Q: What are we starting from?

A: The target is the SH3 domain of the peroxisomal membrane protein PEX13 from Caenorhabditis elegans, and the binder is a nanobody. Every structure and binding outcome here comes from computation rather than experiment.

Target: APHYTAQALFDFQASNEQELSFMNGETLRVAPKEEQPRVRGWLLASVADGSRIGLVPINYVRIVGK

Starting nanobody: EVQLQASGGGLVQAGGSLRLSCAASGSILDFFSLAWYRQSPGKERELVAKSFFGRPTYADSVKGRFTISNDAAKNTVDLQMNSLKPEDTAVYYCNARLLVPGRRAGPEDDVWGQGTQVTVSS

The predicted pose of the binder on its target:
């Protein structure tokens, strides 16, 4: 399945290595459902160029397309 | 408590192949990091391969010869070792780190398996 595109609604600073830091307005690539870990309130995502990957709080992003 | 069990070690001639498997008692989907380390006598334990949210990275000494992969059907993380050299002789250990976003990780979130011996004869 394809990745989804999301836009960050707030700044977020990771508190540990499994979380992904990002800036308000940043474009993120959200992993397809089958690649998502079973952790409530978080989505696995990467930065647009794919160089960083980690968990983002679900309410800090808005899905904007595939 | 989640436990890891490494298997697949053995004696093999140089140039040969082995496949190591690390089985988890819980789901491998509960971990963000799955890794293989090795330790030779008289040396420090070294990272061989790591799967970080499914993205592999490798030590330079094994790049192109070893492949880490997850097998969801078997609930294992495997290490395919090709073109083995005597220098690859070591005890191999698997390691997993639990998904715990939103809180500081503790020592109980870092899980180690028992080692499996790989011996490569010249």

Q: How does it sit?

A: Numbering runs sequentially along each chain, without an antibody scheme. In CDR1, F32 rests on target E17 and Q18. In CDR2, F52 and R55 lean on target I53, while F53 covers target Q18, L44, G54 and L55. CDR3 runs along the target's N16–E19 loop and reaches its P37, V39 and W42.

Q: The first step swaps the binder's L29→Y. Does that impair binding?

A: No, predicted binding is about the same. This CDR1 leucine only grazes target P37 and R38, and tyrosine finds no lasting contact, so little seems at stake. The starting design remains the current lead.

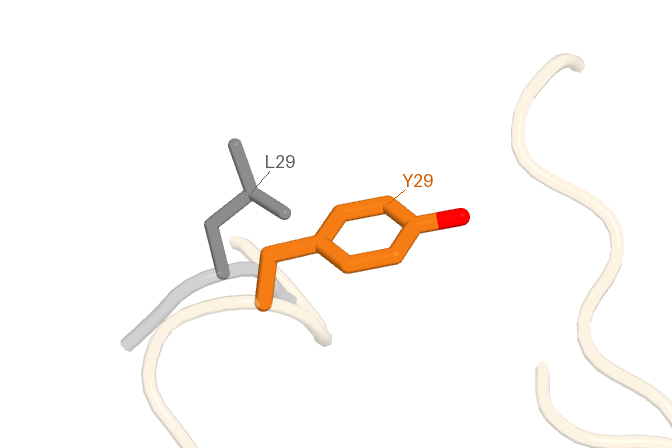
L29→Y, with no target residue near enough to draw; close-ups show old side chains gray, new ones orange and target residues blue. The close-ups each come from a single predicted structure, whose polar contacts are dashed; the text goes by what most predictions agree on, which may be fewer bonds.

Q: Compare F53→H with the current lead: which binds more tightly?

A: The lead, by a wide predicted margin. Phenylalanine covers a largely nonpolar patch around target L44, G54 and L55. With histidine, no reliable pose emerges, perhaps because its smaller, polar ring suits that surface poorly.

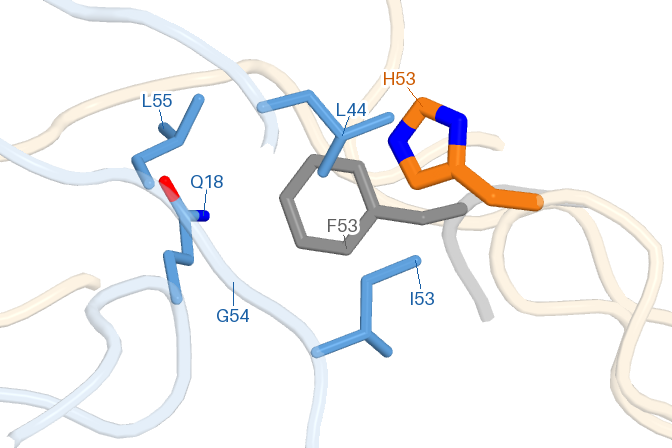
F53→H beside target Q18, L44, I53, G54 and L55.

Q: Assume T57→S and P101→L go in together. Is binding predicted to drop?

A: Yes, sharply. Position 57 in CDR2 makes no stable contact either way. Leucine at 101 keeps proline's contacts with target V39, W42 and L55 but loses Q18, and binder R103 loses its backbone hydrogen bond to target N16. Proline may brace CDR3, though the swaps aren't separated.

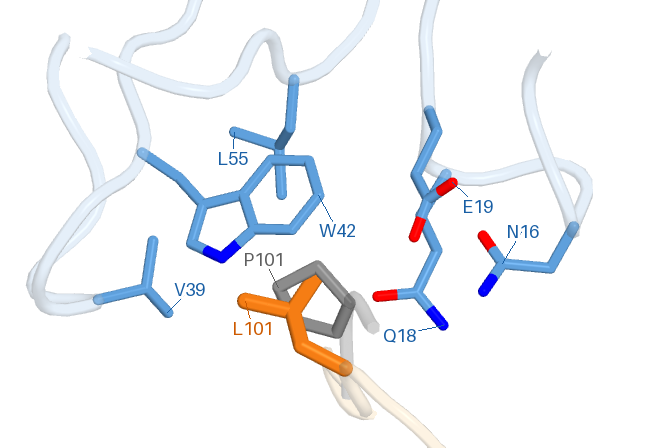
P101→L among target Q18, V39, W42 and L55.

Q: I'm tempted to skip R97→E with V100→P. Would I miss a better binder?

A: No, predicted binding falls steeply, and the pose becomes uncertain. Glutamate puts a like charge where R97 forms a salt bridge with target E17. Proline lacks an amide hydrogen and could disrupt V100's backbone bond to target Q18. Either might be responsible.

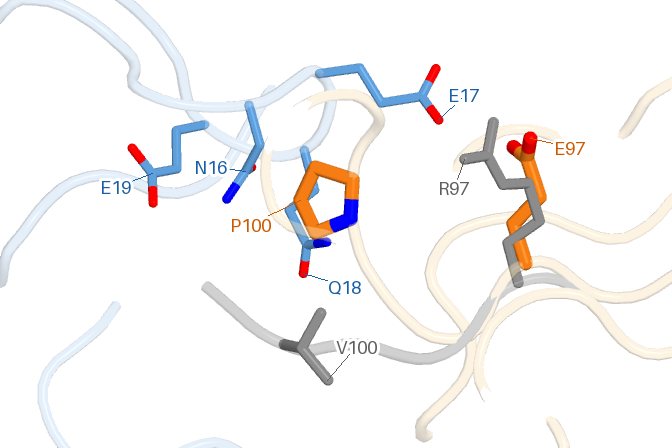
R97→E and V100→P overlaid on the earlier pose, near target N16–E19.

Q: Does R55→L, in the binder's CDR2, impair binding?

A: No, it improves predicted binding and becomes the current lead. Leucine gives up arginine's hydrogen bond to the target's G50 backbone but still lies against target I53, a reasonable nonpolar partner. Elsewhere, binder L29 gains contact with target E35, and P101 loses target W42. These shifts don't clearly explain the gain.

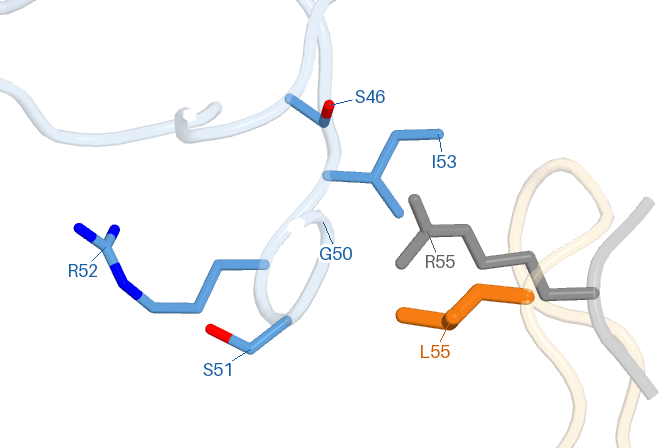
R55→L near target G50 and I53.

Q: Which binds more tightly, this new lead or a variant with F53→D and L98→Q?

A: The lead is predicted to be far tighter, and the variant has no dependable pose. L98 in CDR3 only brushes target Q18, whereas F53 sits against target Q18, L44, I53, G54 and L55. Burying a charge there is probably costly, although glutamine may contribute.

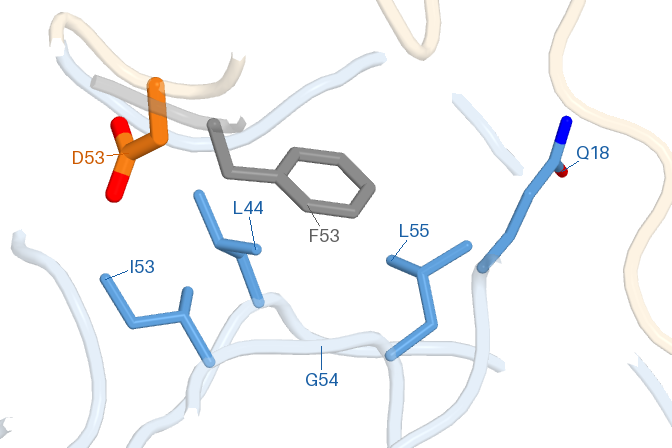
F53→D beside target Q18, L44, I53, G54 and L55.

Q: Suppose we introduce F53→M and V100→A. Is binding expected to drop?

A: Yes, heavily, with no trustworthy pose. Methionine is nonpolar but lacks phenylalanine's flat ring. Alanine could still make the backbone bond to target Q18, but may hold the loop less firmly than branched valine. Neither swap can be singled out.

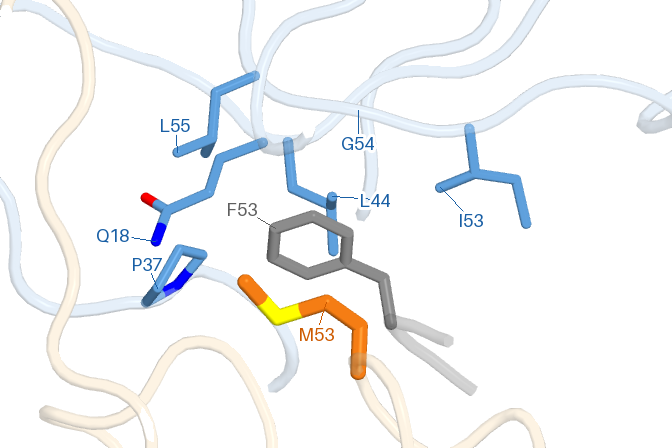
F53→M near target Q18, L44, I53 and L55.

Q: Would leaving out R104→P with A105→P cost me a better binder?

A: No, predicted binding is much weaker. In the lead, R104 hydrogen-bonds to the target's S15 backbone, and A105 skims target Q18. The variant cannot be placed reliably. Consecutive prolines may force CDR3 out of shape, besides removing arginine's bonding groups.

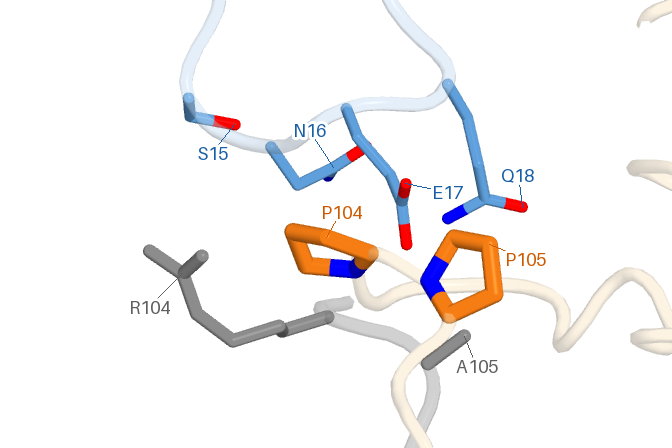
R104→P and A105→P overlaid on the earlier pose, near target S15–Q18.

Q: Does L99→F weaken binding?

A: Yes, greatly, in the prediction. Phenylalanine touches target P37, V39 and L55 just as leucine does, and binder P101 even gains contacts. However, binder L29 loses target E35, and R103 loses a backbone bond to target Q18. The bulkier ring may displace the surrounding loops.

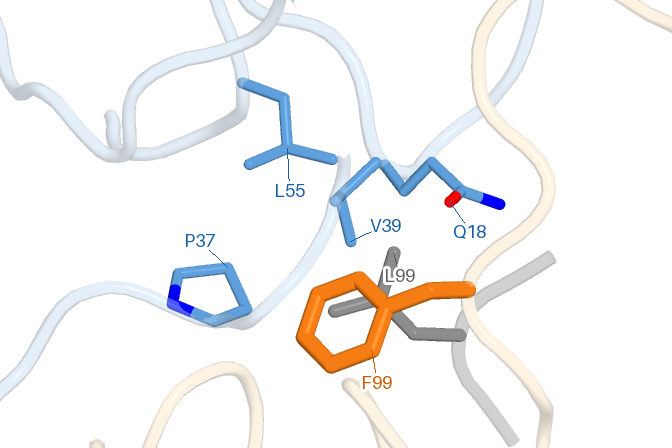
L99→F against target P37, V39 and L55.

Q: Compare the lead with a variant carrying binder swaps L55→R and L99→I. Which is tighter?

A: The variant is predicted to be tighter and becomes the current lead. Arginine restores the bond to target G50. Isoleucine keeps target P37 and V39 but leaves target L55, while binder P101 regains target W42. This design outranks the start and differs from it only by L99→I, so compact, branched isoleucine plausibly fits this spot better.

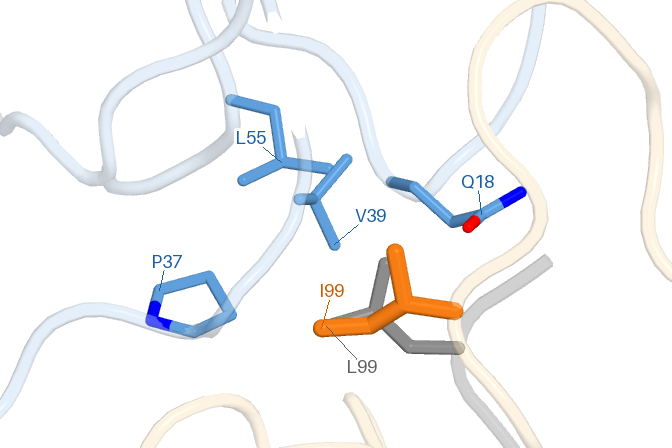
L99→I near target P37, V39 and L55.

Q: Assume P101→F is added. Does predicted binding drop?

A: Yes, a great deal. Proline nestles against target V39 and W42, but phenylalanine keeps only V39. Binder R103 also loses its backbone bonds to target N16 and Q18. As with leucine here, a larger residue without proline's rigidity seems to unsettle the loop.

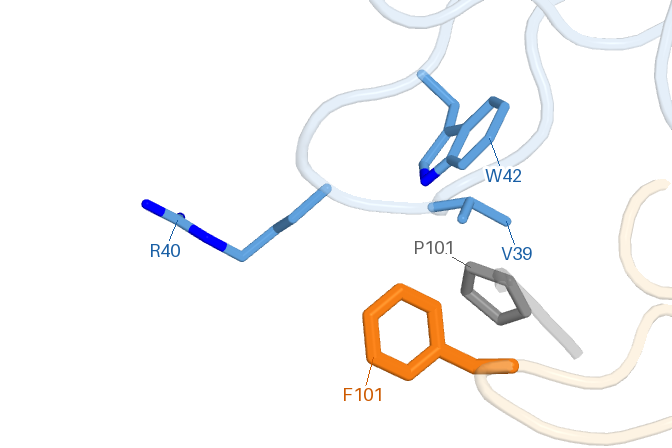
P101→F near target V39, R40 and W42.

Q: I'm inclined to skip A105→Y. Would I be missing a better binder?

A: No, predicted binding declines. Tyrosine merely grazes target Q18, as alanine does, so its bulk adds little. Binder P101 gains target L55 and G102 a backbone bond to target E19, but the L29 contact with target E35 and the R103 bond to target Q18 disappear. That trade appears unfavorable.

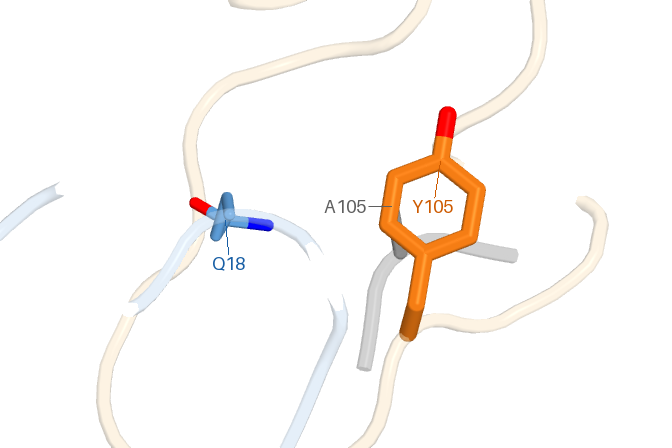
A105→Y beside target Q18.

Q: Does V100→F impair binding?

A: Yes, the predicted loss is large. The backbone bond to target Q18 survives, and the surrounding contacts shift as they do with A105→Y. The contacts don't explain why this loss is greater.

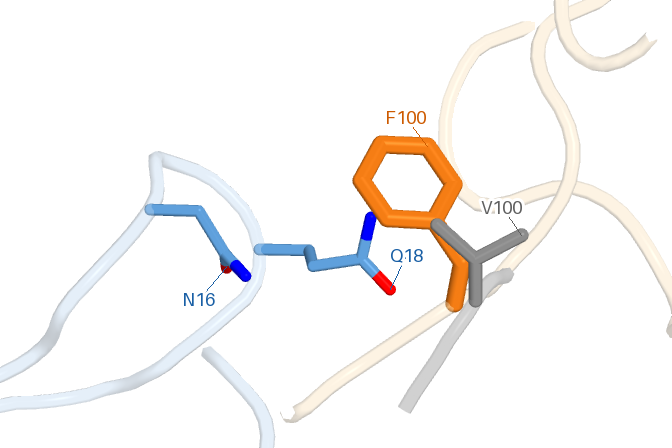
V100→F near target N16 and Q18.

Q: Between the lead and G102→I with R104→Y, which binds more tightly?

A: The lead, by far, according to the prediction. G102 passes lightly by target N16, E19 and W42, and R104 rests on target N16. The variant has no convincing pose. Isoleucine may crowd the loop, but tyrosine's share is unknown.

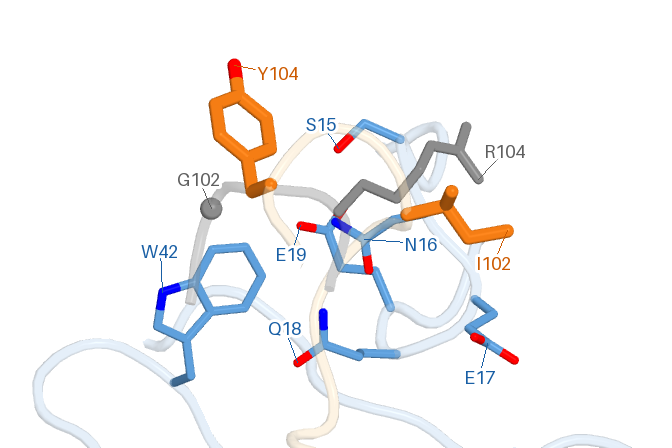
G102→I and R104→Y overlaid on the earlier pose, near target N16, E19 and W42.

Q: Suppose G102→A goes in alone. Is binding predicted to fall?

A: Yes, steeply. Alanine makes a backbone bond to target E19, yet binder L29 loses target E35 and R103 loses its bond to target Q18. Since just a methyl group is added, the loop probably needs glycine's small size or backbone freedom.

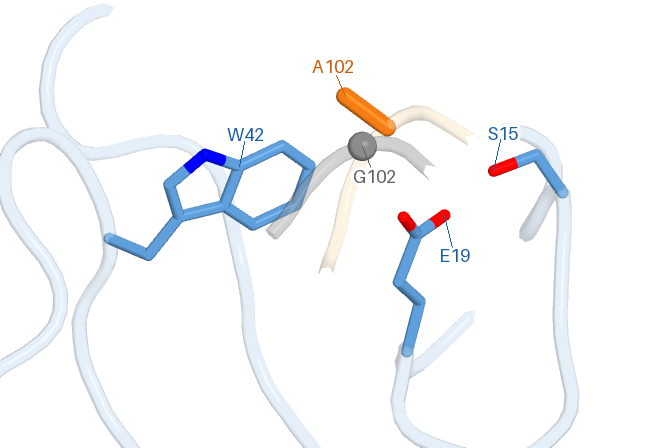
G102→A near target S15, E19 and W42.

Q: If I pass over F32→L with G102→Y, do I miss a better binder?

A: No, it is expected to bind far less well. Leucine keeps phenylalanine's contacts with target E17 and Q18. Tyrosine hydrogen-bonds to the target's R40 backbone, and binder D30 to that of R38, but binder R103 loses its bonds to target N16 and Q18. Losing glycine is a plausible cause, though not isolated here.

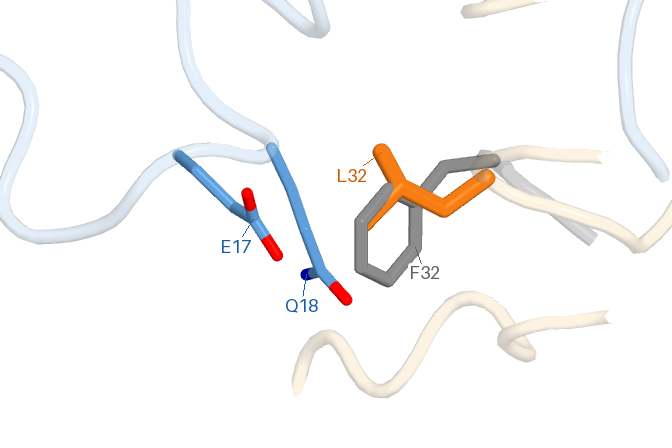
F32→L beside target E17 and Q18.

Q: Do F52→L and G102→D together impair binding?

A: Yes, severely, as modelled. F52 presses on target I53, whereas leucine only brushes I53 and E17. Aspartate just skims target W42 and brings negative charge toward an acidic target loop. Binder R103 again loses its bond to target Q18. Both swaps could contribute.

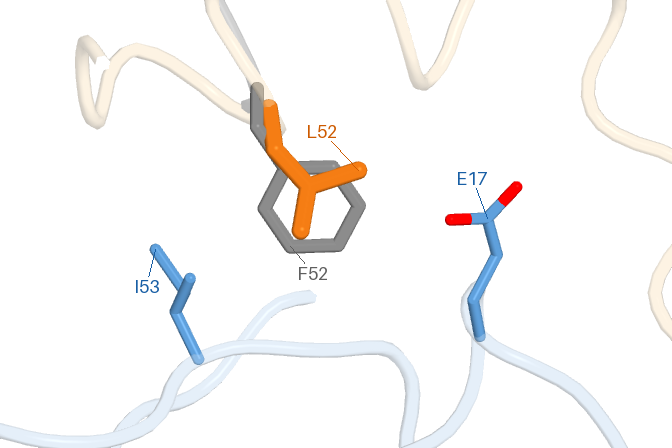
F52→L near target E17 and I53.

Q: Which design comes out best?

A: The one from the tenth step, whose only net change is L99→I. It is predicted to bind better than the start, with a confidently modelled interface.

Final nanobody: EVQLQASGGGLVQAGGSLRLSCAASGSILDFFSLAWYRQSPGKERELVAKSFFGRPTYADSVKGRFTISNDAAKNTVDLQMNSLKPEDTAVYYCNARLIVPGRRAGPEDDVWGQGTQVTVSS

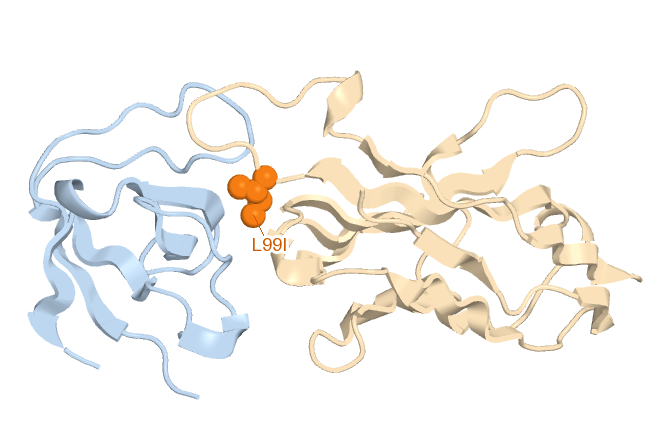
The final complex, with the target pale blue, the binder pale orange and the changed side chain, I99, as orange spheres.

Q: What does this target want from a binder?

A: The predictions favor phenylalanine at binder position 53, over target L44, I53, G54 and L55, and isoleucine at 99, against target P37 and V39. They favor keeping V100, P101 and G102, which appear to shape CDR3 so that proline meets target V39 and W42 while the backbones of V100 and R103 bond to the target's N16–Q18 stretch.

Binder R97 pairs with target E17, F32 and R104 rest on the same loop, and F52 covers target I53, though these are only changed in paired swaps. Binder position 55 accepts leucine or arginine, and 29 tolerates tyrosine. The predictions argue against polar residues at 53, aromatic bulk at 99–101 or 105, and any side chain at 102, even where a swap adds a new hydrogen bond.